The target is putative cysteine-rich repeat secretory protein 14 (CRRSP14) from Arabidopsis thaliana: LNMNNPYLYHKCSANQGEYKLGSLYKKSLDSGIQQLSKDNEVFRGGFVYMDHTDPNGTLRVYITFQCRGDIYGSHCRSCFATARAELFKRCPRDKAAIIWYDQCFLEFSSISTGGKINYDDNICIDTARARPNAKTHTGDDSVLEFLRLFENLTNIAVTKRNNFVKDVEKPALYAAGEKRFGNKKIYVMVQCTHDLTPRACVECVNHNVRQFQDCYEDKPVGLKKGARVLGRSCNFRFERYPFVNAKTSPNYLKF

The starting binder is a 124-residue nanobody: QVQLQESGGGLVQAGGSLRLSCTTSGFTFSYYAFSWFRQAPGEEREFVGAISWSGENTSYADSVKGRFTISRDNAKNTFYLQMNSLKTEDTAVYYCAADRSYQFYYESSRYDYWGQGTQVTVSS

The site is mostly helical. On one stretch, target Glu151 accepts hydrogen bonds from Ser52, Trp53, Ser54 and Asn57 in the nanobody's CDR2 loop. A second stretch, from target Arg199 to Arg210, holds much of the aromatic-rich CDR3 loop. Residues are numbered sequentially along each chain, without an antibody numbering scheme.

Every structure and effect on binding described here comes from computation, not experiment. Each variant is made from, and compared with, the current lead, which at first is the starting binder.

## Variant 1: Y105N

Y105N, in CDR3, sharply reduces predicted binding. The original tyrosine lies against target Glu203, Asn206 and His207 and hydrogen-bonds to the His207 backbone. With asparagine, the nanobody cannot be placed reliably. A small amide probably cannot cover the helix surface as the ring does.

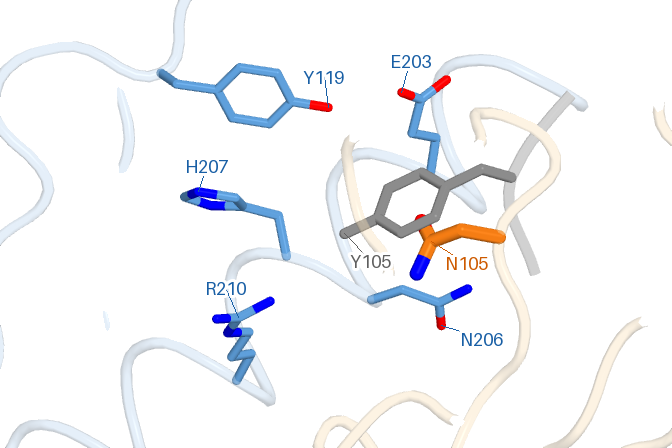
Y105N near target Glu203, Asn206 and His207, with the old side chain in gray, the new one in orange and target residues in blue. Each close-up shows one of several predicted models, with close polar atoms joined by dashes; the description keeps to bonds found in a majority of the models.

## Variant 2: F104R

Predicted affinity is much lower with F104R, one position earlier in CDR3. Phe104 rests on target Val202, a pairing of two nonpolar side chains. The arginine version gives no trustworthy model of the complex, but a charge would plausibly be costly to bury there.

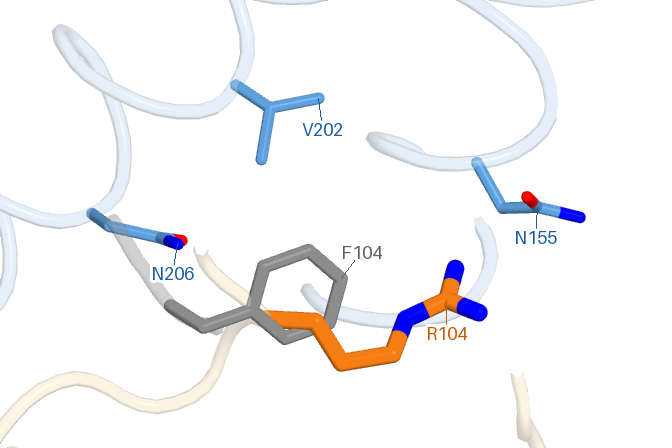
F104R with target Asn155, Val202 and Asn206.

## Variant 3: Y105R

Y105R underperforms the starting binder in silico. How this variant sits on the target is uncertain, so nothing can be said to replace the tyrosine's contacts with target Glu203, Asn206 and His207. Arginine is long, but also flexible and charged, which suggests that reach alone is no substitute for a ring.

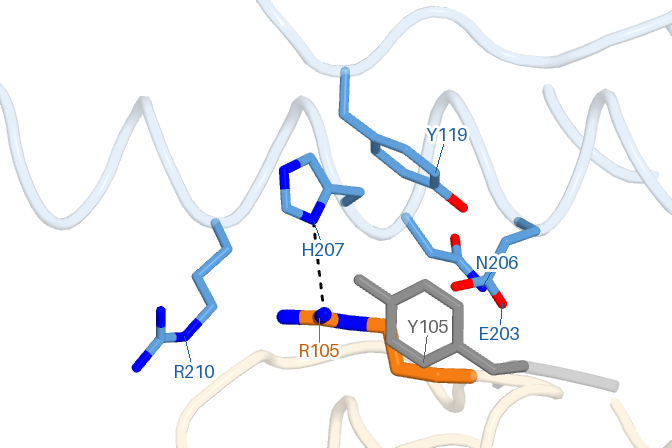
Y105R with target Glu203, Asn206, His207 and Arg210.

## Variant 4: Y105W

Y105W slightly improves predicted binding and becomes the current lead. Tryptophan keeps the packing against target Glu203, Asn206 and His207 and extends it to Arg210, while giving up the hydrogen bond to the His207 backbone.

Elsewhere, binder Asn57 meets target Asn155, but binder Ser101 loses its hydrogen bond to target Asn206, and binder Arg110 its packing against target Tyr119. The broader ring may only just outweigh these losses.

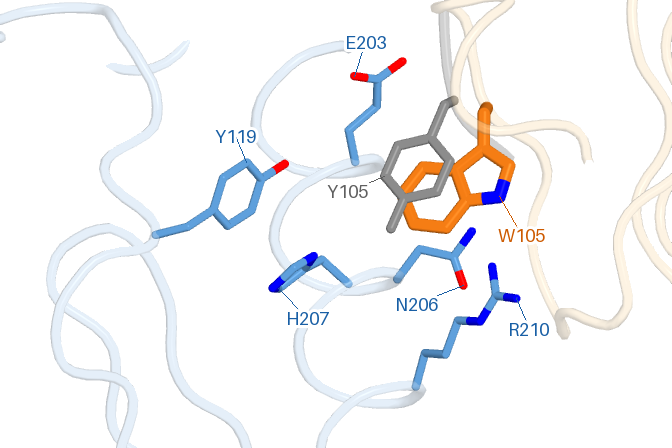
Y105W with target Tyr119, Glu203, Asn206, His207 and Arg210.

## Variant 5: S59N

With S59N, in CDR2, predicted affinity falls steeply. Ser59 only grazes target Arg199, yet this modest swap leaves no dependable bound structure. The contacts do not explain so large a loss.

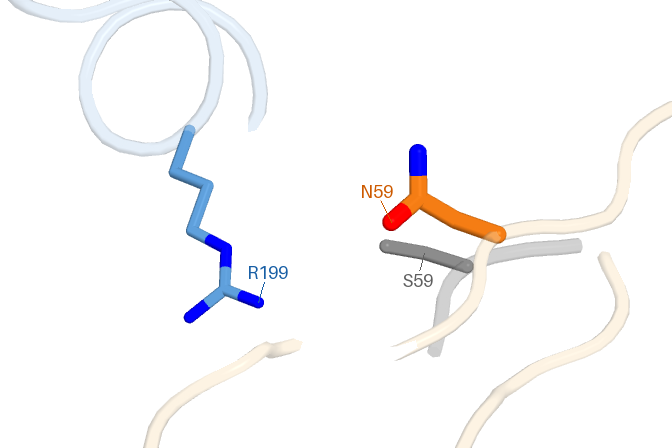
S59N beside target Arg199.

## Variant 6: S59Y

S59Y leaves predicted binding essentially unchanged and is not kept. Where serine brushes target Arg199, tyrosine brushes Glu151 and Asn155. Nearby, binder Ser52, Glu56 and Asn57 gain contacts, while binder Trp53 leaves target Leu144 and binder Tyr60 loses its backbone hydrogen bond to Arg199. These shifts may roughly cancel.

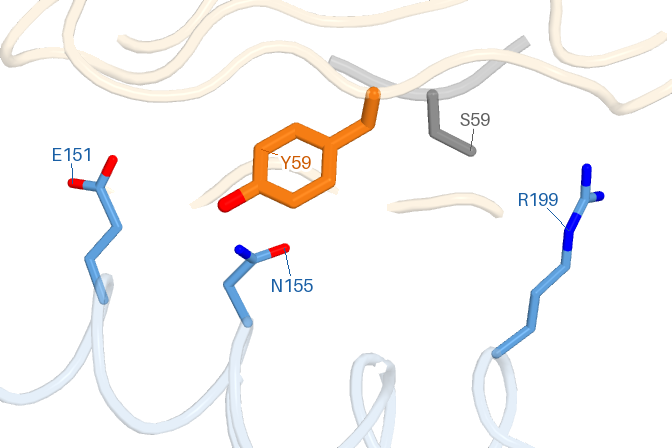
S59Y with target Glu151, Asn155 and Arg199.

## Variant 7: E107W

The CDR3 swap E107W underperforms by a wide margin in silico. Glu107 sits close to another negative charge, target Glu203, but also packs against that residue and hydrogen-bonds to it through the binder backbone. Tryptophan removes the charge, yet the nanobody's placement becomes unreliable. Its bulk may be incompatible with such a close approach.

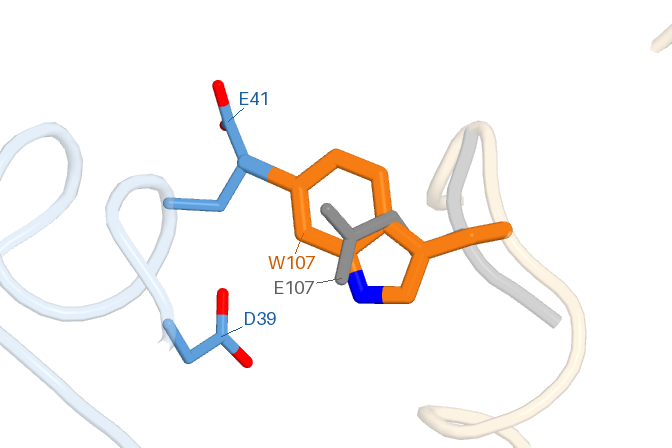
E107W with the old binder laid onto the new pose, and target Asp39 and Glu41 drawn.

## Variant 8: S59D

Predicted affinity is higher with S59D, which joins Y105W in the current lead. Serine's glancing contact with target Arg199 becomes a salt bridge. That attraction seems to outweigh a newly close positive pair, Arg199 and the binder's framework Lys65.

Aspartate is nearly the same shape as the asparagine that fares so poorly here, and uncharged tyrosine brings no gain. The comparison points to negative charge as the useful feature.

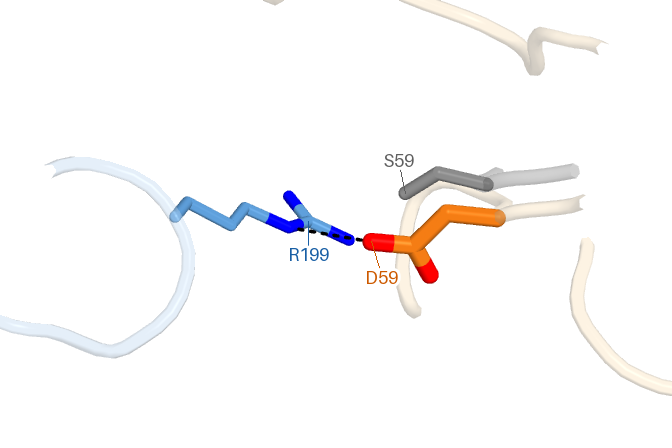
S59D beside target Arg199.

## Variant 9: S52R

S52R greatly reduces predicted binding. Ser52 belongs to the CDR2 cluster that hydrogen-bonds to target Glu151. Arginine might look like a natural partner for a glutamate, but no convincing complex emerges. It is probably too long for a spot where a short hydroxyl already reaches.

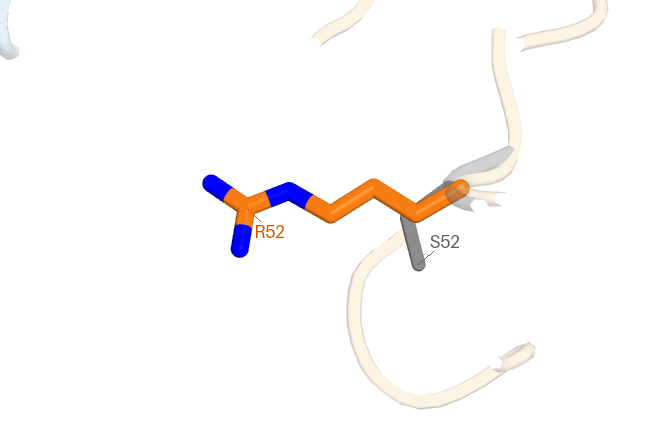
S52R with the old binder laid onto the new pose, and no target residue close enough to draw.

## Variant 10: Q103S

Q103S, in CDR3, lowers predicted affinity. In the current lead, Gln103 lies across target Val202 and Asn206. Serine still touches Asn206 and makes a backbone hydrogen bond to it, but no longer reaches Val202.

New contacts from binder Tyr31 to target Asp140, and from binder Asp112 to target Arg210, do not make up the difference. The shorter side chain likely leaves this part of the interface underfilled.

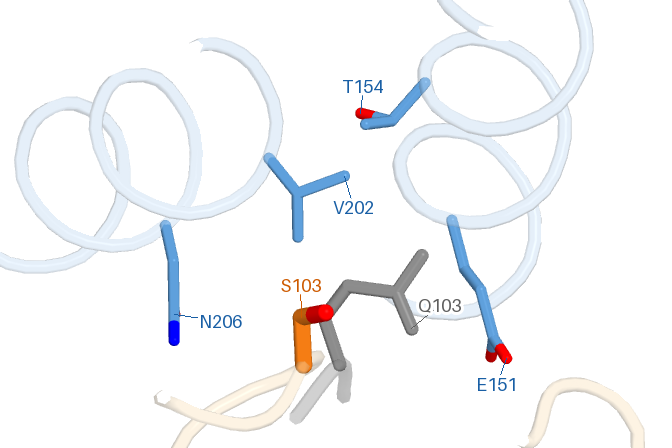
Q103S with target Glu151, Thr154, Val202 and Asn206.

## Variant 11: Q103Y

Q103Y far outperforms the current lead in silico and is carried forward with S59D and Y105W. Glutamine touches target Val202 and Asn206. Tyrosine keeps Val202, reaches across to Glu151, Thr154 and Asn155, and hydrogen-bonds to Asn155. It thus spans both helical stretches, a likely reason for the gain and one consistent with the loss seen for serine.

Its neighbors benefit too. Binder Ser101 regains its hydrogen bond to target Asn206, binder Tyr102 settles against target Thr154, and binder Arg110 forms a salt bridge with target Glu203.

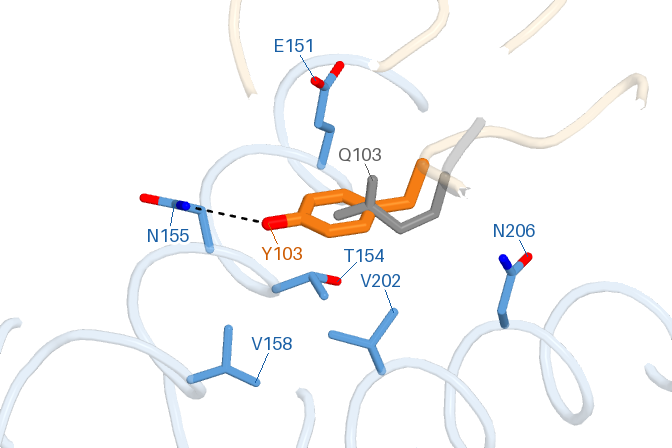
Q103Y with target Glu151, Thr154, Asn155, Val202 and Asn206.

## Variant 12: W105I

Predicted binding is much reduced by W105I. Tryptophan covers target Glu203, Asn206 and His207, whereas isoleucine retains only Asn206. Other losses include the salt bridge from binder Asp99 to target Arg210 and the restored Ser101 hydrogen bond.

Binder Ser30 and Tyr31 pick up packing around target Val143, Leu144 and Leu147, without rescuing the variant. Hydrophobicity alone appears insufficient at position 105, where the flat aromatic residues fare best.

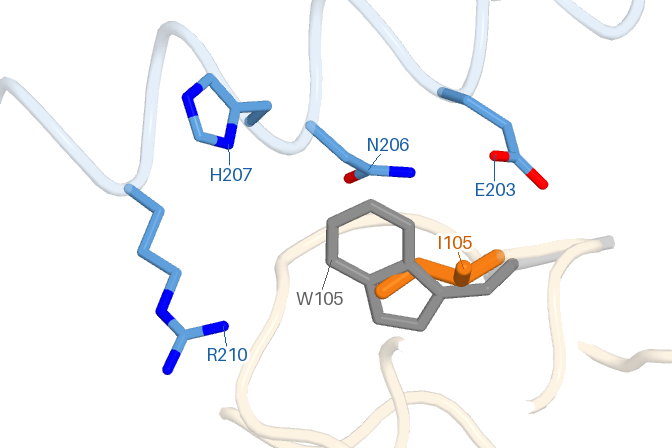
W105I with target Glu203, Asn206, His207 and Arg210.

## Variant 13: E107N

E107N makes no appreciable difference to predicted affinity, so the current lead stands. Asparagine preserves the backbone hydrogen bond to target Glu203 and removes the charge repulsion, though it packs less.

Binder Tyr102 gains contact with target Leu147, but binder Tyr103 loses its hydrogen bond to target Asn155, and binder Arg110 its links to target Tyr119 and Glu203. Any relief from removing the charge may be offset by these losses.

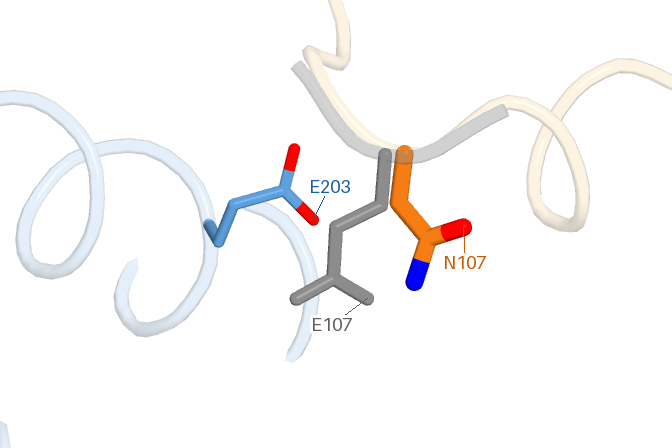
E107N beside target Glu203.

## Variant 14: S54H

The CDR2 swap S54H underperforms in silico. Serine hydrogen-bonds to target Glu151, while histidine instead leans on target Arg148 and hydrogen-bonds there. Binder Tyr31 and Tyr102 gain packing on target Leu147, but Tyr102 leaves target Thr154 and binder Tyr103 loses its bond to target Asn155. The new contacts seem a poor exchange for an intact cluster around Glu151.

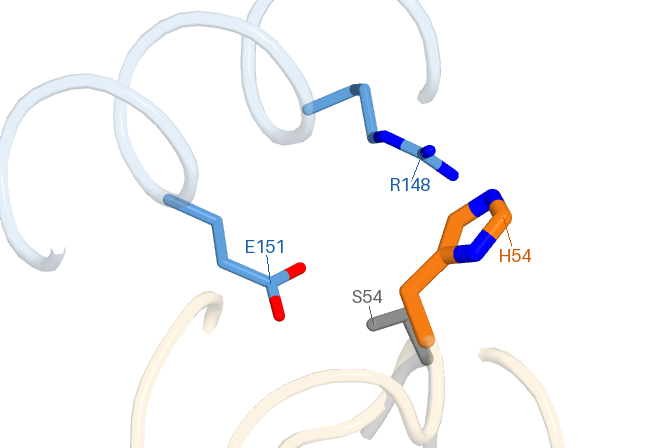
S54H with target Arg148 and Glu151.

## The resulting design

The best design of the series is S59D/Q103Y/Y105W, with predicted binding far better than that of the starting nanobody and a confidently modelled interface.

Its sequence is: QVQLQESGGGLVQAGGSLRLSCTTSGFTFSYYAFSWFRQAPGEEREFVGAISWSGENTDYADSVKGRFTISRDNAKNTFYLQMNSLKTEDTAVYYCAADRSYYFWYESSRYDYWGQGTQVTVSS

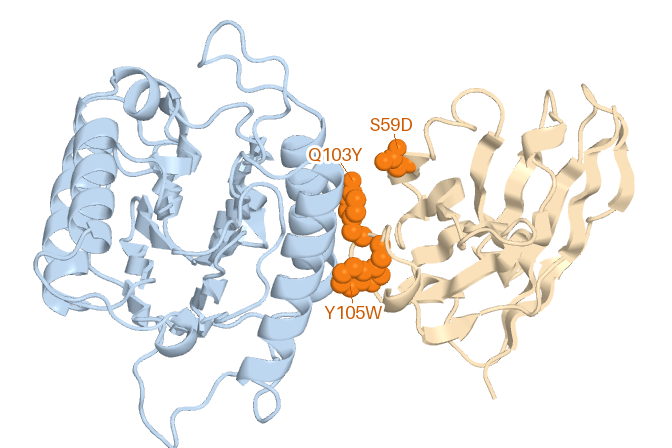
The whole S59D/Q103Y/Y105W complex, with the target in pale blue, the binder in pale orange and the side chains that differ from the start as orange spheres.

## What CRRSP14 wants from a binder

The predictions favor aromatic side chains at the center of CDR3. Tyrosine at binder position 103 gives the largest gain, bridging target Thr154 and Asn155 to Val202. Position 105 calls for a broad ring over target Glu203, Asn206 and His207, with tryptophan slightly ahead of tyrosine. Binder Tyr102 and Tyr106 extend this packing, although neither is varied here.

Around that core, the predictions favor well-matched polar groups: small serines at binder positions 52 and 54 for target Glu151, and aspartate at 59 for target Arg199. Binder position 107 accepts glutamate or asparagine, both of which keep the backbone hydrogen bond to target Glu203.

On the same computed evidence, avoid trading the binder's ring at 105 for a small, charged or aliphatic side chain, putting arginine at 104, shrinking 103, or placing asparagine at 59. Added bulk at 52, 54 or 107 is also disfavored, probably because it disturbs close hydrogen bonds to the target's glutamates.